# Shaping a minibinder for a VapC45 PIN-like protein

The target is a VapC45 PIN-like domain-containing protein from Cyanophyceae.

Target sequence: MTEEAQKPIFFIDRALGKKFVADALRSAGAVVEVHEDHFAPAAPDTEWLPEVSRRGWITVTRDAKIGLNLLEQVAIASSEARVFVLSVDQATGEEMAKAVGAALPKMERLIVSHSAPFIAKIFEFGQVRMWKDRKKLLKTLKISR

Starting binder sequence: QEEEQEEEEEYDMRILMYAREAFITQLTEMIRSGGSSIEDIMRLIREFIALVRTFFRWRRERQ

Predicted complex (target, then binder):
Amino acid sequence: MTEEAQKPIFFIDRALGKKFVADALRSAGAVVEVHEDHFAPAAPDTEWLPEVSRRGWITVTRDAKIGLNLLEQVAIASSEARVFVLSVDQATGEEMAKAVGAALPKMERLIVSHSAPFIAKIFEFGQVRMWKDRKKLLKTLKISR
Amino acid sequence: QEEEQEEEEEYDMRILMYAREAFITQLTEMIRSGGSSIEDIMRLIREFIALVRTFFRWRRERQ
Repeated sequence: MTEEAQKPIFFIDRALGKKFVADALRSAGAVVEVHEDHFAPAAPDTEWLPEVSRRGWITVTRDAKIGLNLLEQVAIASSEARVFVLSVDQATGEEMAKAVGAALPKMERLIVSHSAPFIAKIFEFGQVRMWKDRKKLLKTLKISR
Repeated sequence: QEEEQEEEEEYDMRILMYAREAFITQLTEMIRSGGSSIEDIMRLIREFIALVRTFFRWRRERQ
């Protein structure tokens, strides 16, 4: 059996719902895990983000104004997480699914081209832009000597 | 092998220090702004506790 690059597993946060986004990604050929199968509904983001990263999964979540606070960024940086944040206002589940589904090829390219940790943003037409790369996030962990 | 273990302990302590700093910074901003509810503050506390628990669990798993 030939050694192959691992197919990425996308973990879908509760903020994106459990159906439309997951269905869109699976229909596009992605392997998907959902929050409800692995964590209690009230699990803090700083609990499941590092655990998802430890499993080698890639997080997709939503920016609901307070979604990526400084403590969560420390969690992402220290666990070497790879996170995509959907940044759209007032989106329905179907609109979120369309944006994330359209972003899938760009997400896959970014995962190959950039080392963990990173935070990238997904916009309403599936554009994907790096927000904080490895260098920037690891700098967060070197505040003092 | 001892140098590697000392580097991991130093790294772990820096992460805990950064988590503490992030927690204090966010808590201070919530208090200064005056717009944060008790529920918001309790959520931040739970996030901090969960992060610390996760790192100690990971440290044990590496042993």

Nothing here is measured in the laboratory: all structures and effects on binding are computational predictions.

## The binder's first helix

The first step puts leucine in place of Tyr18 and tryptophan in place of Gln26. This variant is thought to leave the binder less able to bind the target. In the starting design, Tyr18 lies against target Leu141 and Lys142 and hydrogen-bonds to the Leu141 backbone, while Gln26 hydrogen-bonds to the backbone of target Leu70 and Leu71. Leucine has no hydroxyl and tryptophan no amide, so lost hydrogen bonds are a plausible cause. However, the variant cannot be placed reliably on the target, and neither mutation can be blamed alone. Both are dropped.

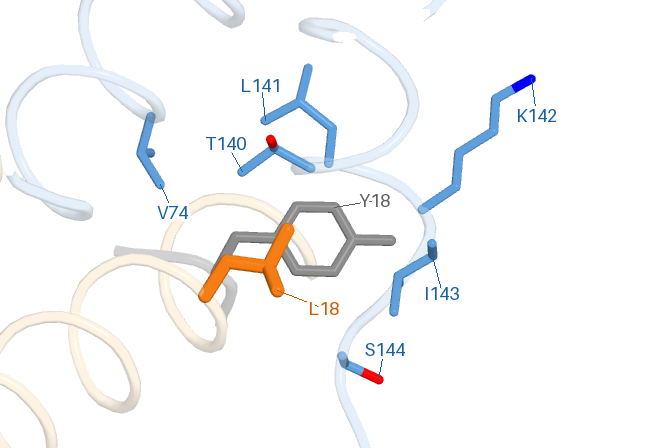
Leucine in place of binder Tyr18 near target Leu141 and Lys142, with the old side chain gray, the new one orange and target residues blue. The close-ups each come from a single predicted structure, whose polar contacts are dashed; only those that persist from model to model count as bonds in the text.

## Facing the target's acidic patch

Next comes phenylalanine in place of Glu47, on the binder's second helix. This form is predicted to grip the target far less tightly. The glutamate sits near the like charges of target Asp45 and Glu72, but it also touches target Thr46 and hydrogen-bonds to target Asn69. No dependable complex emerges with phenylalanine. Removing the charge is evidently not enough, perhaps because a bulky nonpolar ring suits these polar surroundings poorly. The starting design stands.

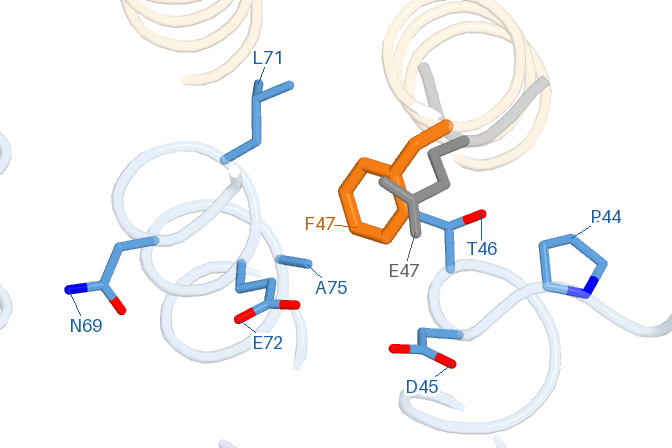
Phenylalanine in place of binder Glu47, beside target Asp45, Thr46, Asn69 and Glu72.

With arginine in place of Glu10 and lysine in place of Glu47, predicted binding goes up. Binder Lys47 keeps the backbone hydrogen bond to target Thr46, gives up the bond to target Asn69 and forms a salt bridge with target Glu72. Elsewhere, binder Arg57 loses its salt bridge to target Glu51. Position 10 has no steady contact before or after. Turning repulsion into attraction is a likely explanation, although the two charge reversals are not tested separately. Both enter the best design so far.

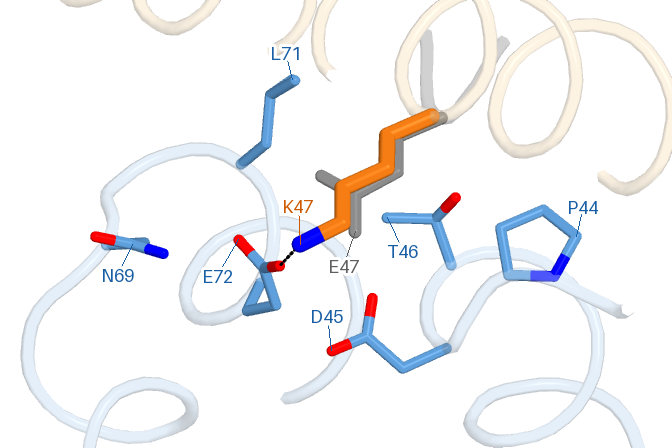
Lysine in place of binder Glu47, beside target Asp45, Thr46 and Glu72.

## Around target Leu70 and Leu71

Valine in place of Leu51, the model says, greatly weakens the interface with the target. From the second helix, the leucine reaches target Thr46, Leu71 and Ala75; the valine variant finds no convincing bound position. Valine is also hydrophobic, but it is shorter and branches next to the backbone, so it may both underfill the site and strain the helix. Leu51 stays.

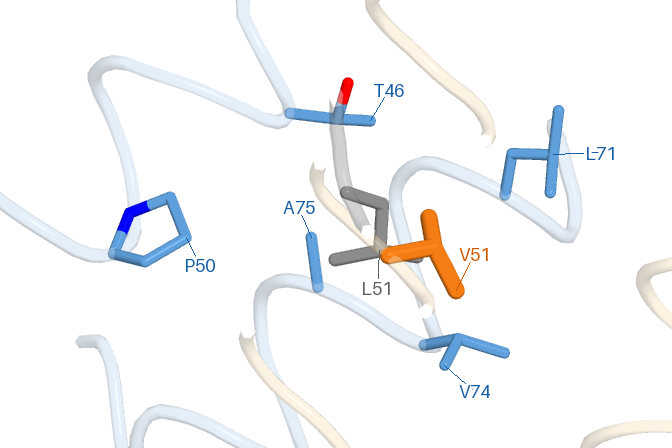
Valine in place of binder Leu51, facing target Thr46, Leu71 and Ala75.

For valine in place of Ala22 together with methionine in place of Ala50, the computed binding call is a large loss. Binder Ala22 nestles against target Leu70 and Leu71, and binder Ala50 against target Pro44. Alanine lets a helix approach a surface closely, so either larger side chain might hold the proteins apart. With no trustworthy structure of the variant, this remains a guess, and the pair is discarded.

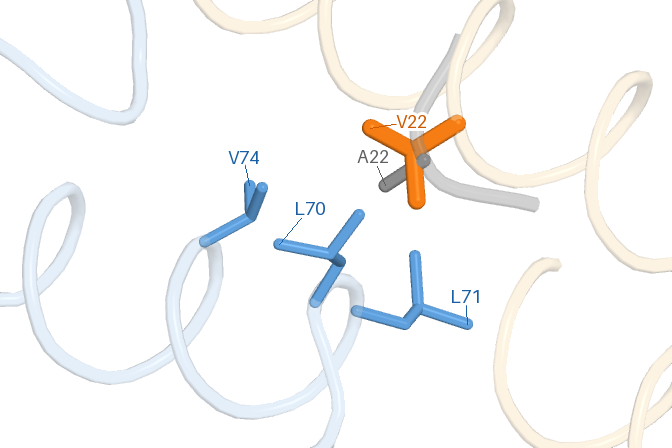
Valine in place of binder Ala22, near target Leu70, Leu71 and Val74.

Tyrosine in place of Ala19, combined with threonine in place of Leu51, is expected to leave the binder much less able to bind. Where Ala19 only grazes target Leu71 and Val74, tyrosine rests against Val74 and Ala75. Thr51 hydrogen-bonds to target Thr46 but no longer reaches Leu71 or Ala75. Binder Phe48 also loses target Leu71, and binder Lys47 gains contact with target Pro44 and Leu71 while losing its backbone hydrogen bond. The new contacts apparently cannot replace the old ones, and neither mutation is kept.

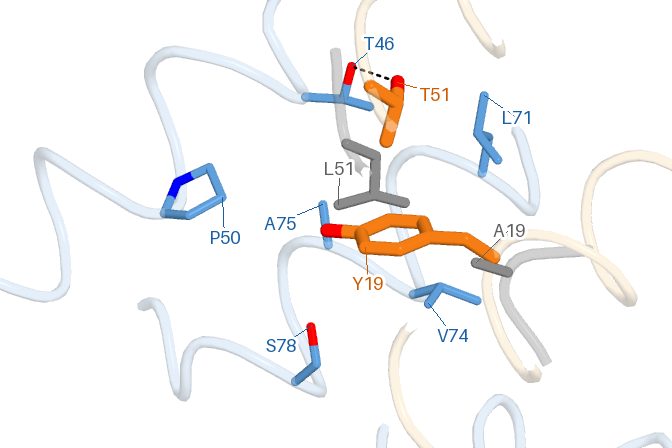
Threonine in place of binder Leu51 and tyrosine in place of Ala19, with target Thr46, Leu71, Val74 and Ala75.

The form with serine in place of Ala22 is modelled as gripping the target far less tightly. Alanine's methyl group meets target Leu70 and Leu71, whereas the serine variant has no well-defined bound arrangement. Serine adds only a hydroxyl, but burying a polar group against leucines is costly. The site seems to need a side chain that is both small and nonpolar, and Ala22 is retained.

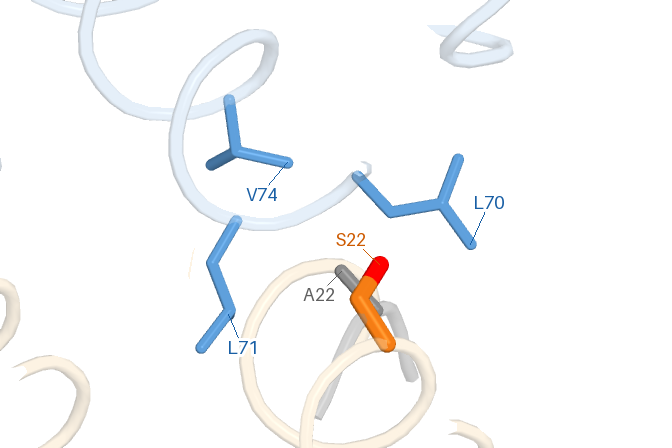
Serine in place of binder Ala22, near target Leu70, Leu71 and Val74.

## Across the face of both helices

The next step puts tyrosine in place of Lys47 and isoleucine in place of Thr54, and predicted binding falls sharply. In the best design so far, Lys47 pairs with target Glu72 and Thr54 touches target Pro50. The variant's contacts cannot be read with confidence, but a neutral tyrosine cannot supply that salt bridge. The result echoes phenylalanine at position 47, though isoleucine may contribute too. Both mutations are set aside.

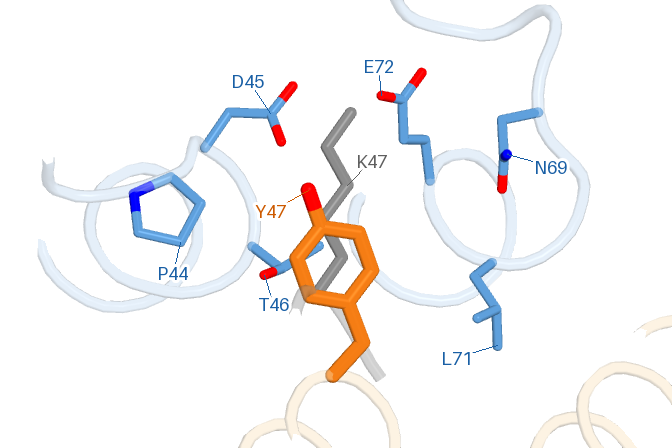
Tyrosine in place of binder Lys47, beside target Asp45, Thr46 and Glu72.

Valine in place of Phe23 leaves the modelled interface about as strong as before. The phenylalanine, on the first helix, only brushes target Leu71. Valine makes fuller contact with that leucine, while binder Gln26 stops resting against it and binder Lys47 settles against target Thr46. These small shifts may offset one another, and the design keeps Phe23.

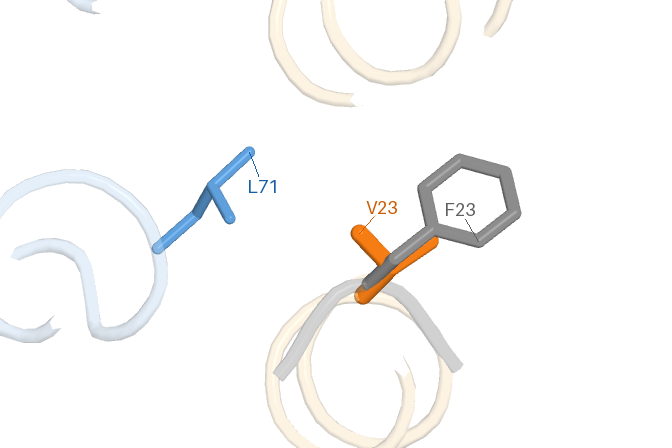
Valine in place of binder Phe23, next to target Leu71.

For threonine in place of Ile15 and leucine in place of Phe48, the prediction is a large loss of binding. Binder Ile15 contacts target Ser78, and binder Phe48 lies against target Leu71; no reliable complex is found once they change. Each mutation removes hydrophobic bulk, which could matter to the interface or to the binder's own fold. Their effects cannot be separated, and neither is adopted.

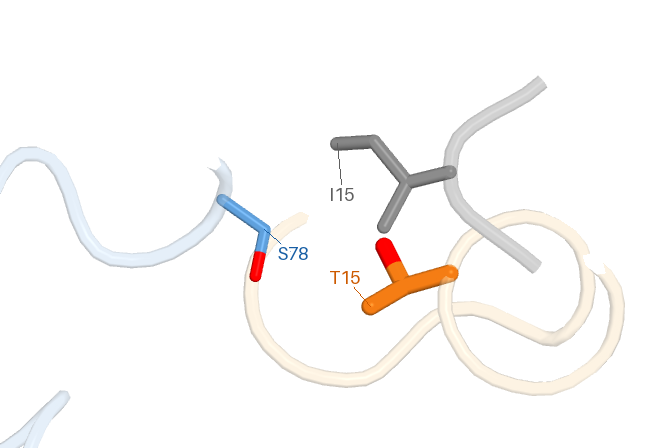
Threonine in place of binder Ile15, next to target Ser78.

## The second helix near target Pro44 and Thr46

Histidine in place of Lys47 is thought to leave the binder less able to bind the target. The ring touches target Pro44, Asp45 and Thr46, the backbone hydrogen bond to Thr46 survives, and binder Gln26 gains a hydrogen bond to target Asn69. The salt bridge to target Glu72, however, is gone. Histidine is shorter and mostly uncharged at neutral pH, which suggests that charge pairing is worth more here than added contact. Lys47 stays.

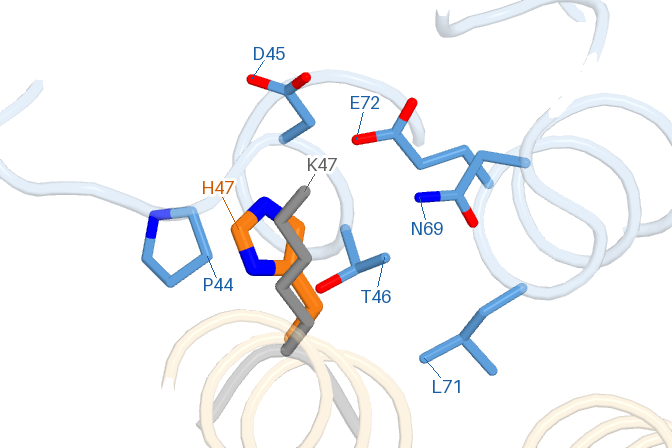
Histidine in place of binder Lys47, with target Pro44, Asp45, Thr46 and Glu72.

With tyrosine in place of Leu51, the binder is predicted to grip the target about as tightly as before. Tyrosine keeps the contacts with target Thr46 and Ala75, and trades the one with Leu71 for a hydrogen bond to target Ser78. Set beside valine and threonine, this suggests that the position accepts a larger residue more readily than a short, branched one. With no clear gain, leucine remains.

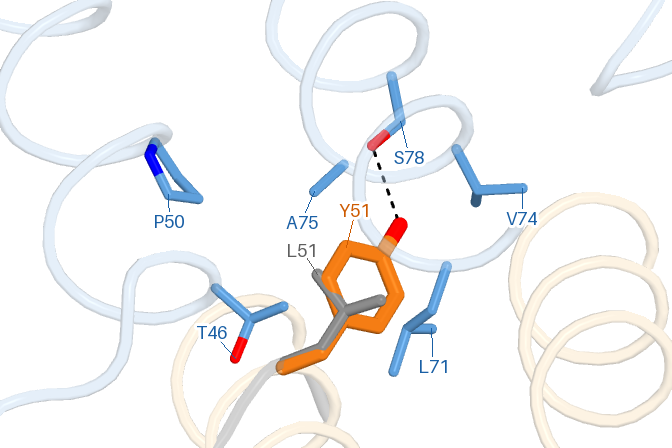
Tyrosine in place of binder Leu51, facing target Thr46, Leu71, Ala75 and Ser78.

With tyrosine in place of Ala50, computed binding goes down. The alanine touches target Pro44, and tyrosine keeps that contact while adding one with target Glu47. The contacts alone do not explain the decline, a reminder that touching more of the target need not help. The mutation is dropped.

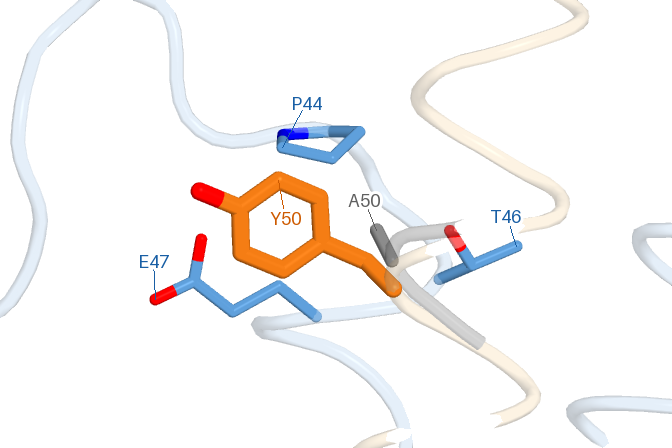
Tyrosine in place of binder Ala50, near target Pro44, Thr46 and Glu47.

## The patches at target Leu141 and Pro50

Isoleucine in place of Tyr18 with glycine in place of Ala50, according to the model, leaves the strength of the interface roughly intact. Ile18 holds target Leu141 but loses Lys142, and Gly50 hardly reaches the target. Binder Ile15 gains contact with target Leu141 and binder Lys47 lies closer against target Glu72, while binder Gln26 and Leu51 each give up some packing. Gains and losses seem to balance, and the best design so far is unchanged.

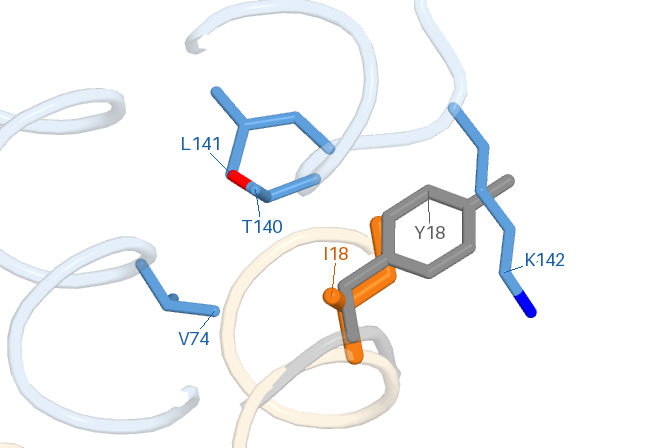
Isoleucine in place of binder Tyr18, near target Val74, Leu141 and Lys142.

For valine in place of Tyr18 and valine in place of Thr54, the predicted binding call is a gain. Val18 touches target Val74 and Leu141, where tyrosine touches Leu141 and Lys142. Val54 keeps threonine's contact with target Pro50, offering a methyl group instead of a hydroxyl. Binder Ile15 and Phe55 now reach target Leu141 and Ser78 respectively, and binder Arg57 regains its salt bridge with target Glu51. Compact nonpolar side chains may let both helices seat better, but the credit belongs to the pair. Both are carried forward.

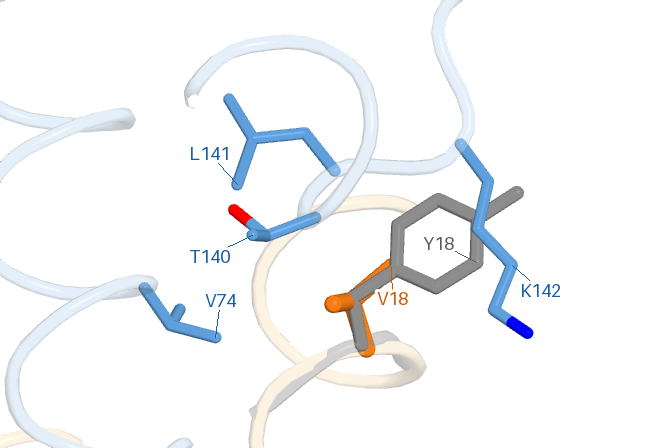
Valine in place of binder Tyr18, near target Val74, Leu141 and Lys142.

Methionine in place of Arg14 is expected to leave the binder about as able to bind as before. The arginine, on the first helix, only skims target Leu141, Lys142 and Ile143, and methionine skims Leu141 alone. Such light contact probably explains why losing the charge matters little. Arg14 is kept.

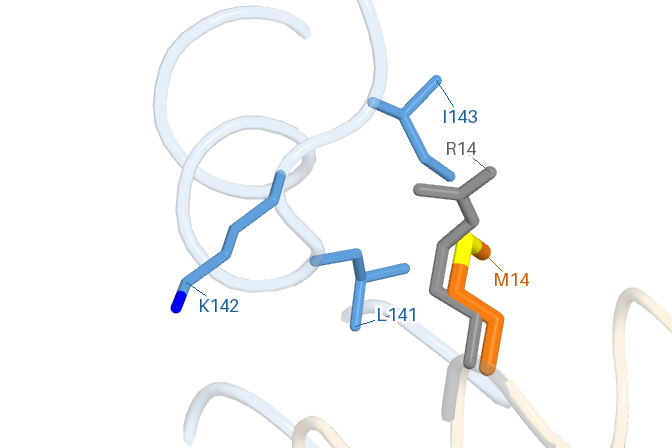
Methionine in place of binder Arg14, near target Leu141, Lys142 and Ile143.

The form with phenylalanine in place of Trp58 is computed to grip the target more tightly. Near the end of the second helix, tryptophan touches target Pro50, Arg54 and Ser79. Phenylalanine retains Pro50 and Arg54, and binder Phe55 loses its contact with target Ser78. The smaller ring may fit more comfortably, though the contacts themselves do not account for the gain. Phe58 joins the best design so far.

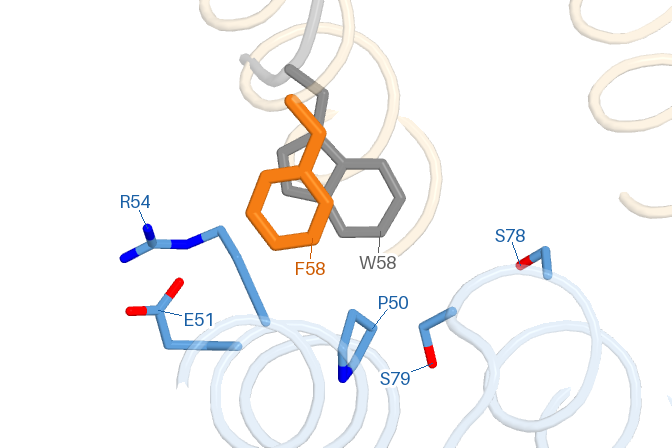
Phenylalanine in place of binder Trp58, with target Pro50, Arg54, Ser78 and Ser79.

## Either side of target Leu71

With isoleucine in place of Phe23 and proline in place of Leu51, predicted binding drops steeply. Binder Phe23 makes only marginal contact with target Leu71, whereas Leu51 engages target Thr46, Leu71 and Ala75. The variant cannot be positioned with any certainty. Proline lacks both leucine's reach and the backbone hydrogen that helps hold a helix together, so it is the likelier cause, although it is not tested alone. Neither mutation is kept.

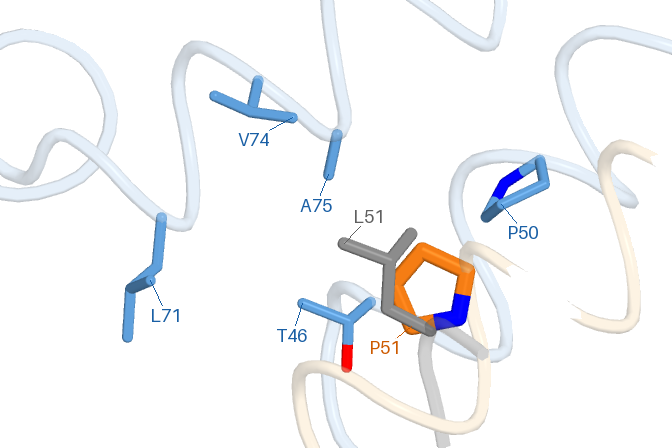
Proline in place of binder Leu51, facing target Thr46, Leu71 and Ala75.

## The whole interface

The best design overall carries Arg10, Val18, Lys47, Val54 and Phe58. It is predicted to bind far better than the starting design, and its interface is modelled with confidence.

Final binder sequence: QEEEQEEEERYDMRILMVAREAFITQLTEMIRSGGSSIEDIMRLIRKFIALVRVFFRFRRERQ

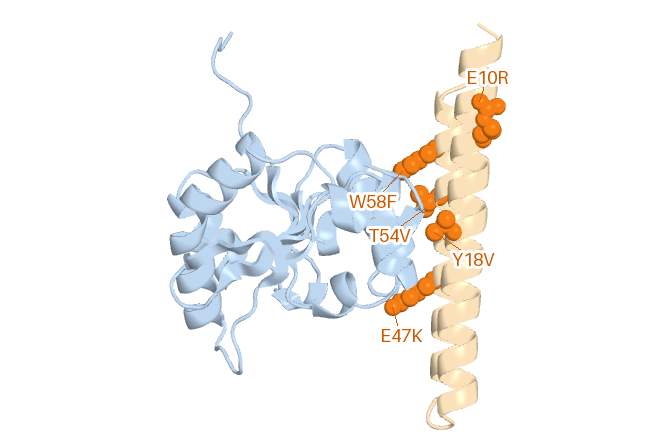
The final complex, with the target pale blue, the binder pale orange and the side chains that differ from the start as orange spheres.

The predictions favor a binder that surrounds target Leu70 and Leu71 with closely fitting nonpolar groups: a small Ala22, the ring of Phe48 and a side chain with leucine's reach at position 51. Binder Thr25 adds contact with target Leu70, and the amide of binder Gln26 hydrogen-bonds to the backbone of both leucines.

Around this center, they favor moderately sized hydrophobic residues, with binder Ile15 and Val18 against target Leu141, and binder Val54 and Phe58 against target Pro50, plus a small residue at binder position 50. They also favor complementary charges, most clearly binder Lys47 opposite target Glu72. In the final model, binder Arg57 also pairs with target Glu51, and binder Glu21 with target Lys142, although neither binder residue is tested by mutation.

The changes they disfavor in the binder are aromatic rings at position 47, added polarity and possibly added bulk at 22, a large ring at 50, and short branched residues or, probably, proline at 51.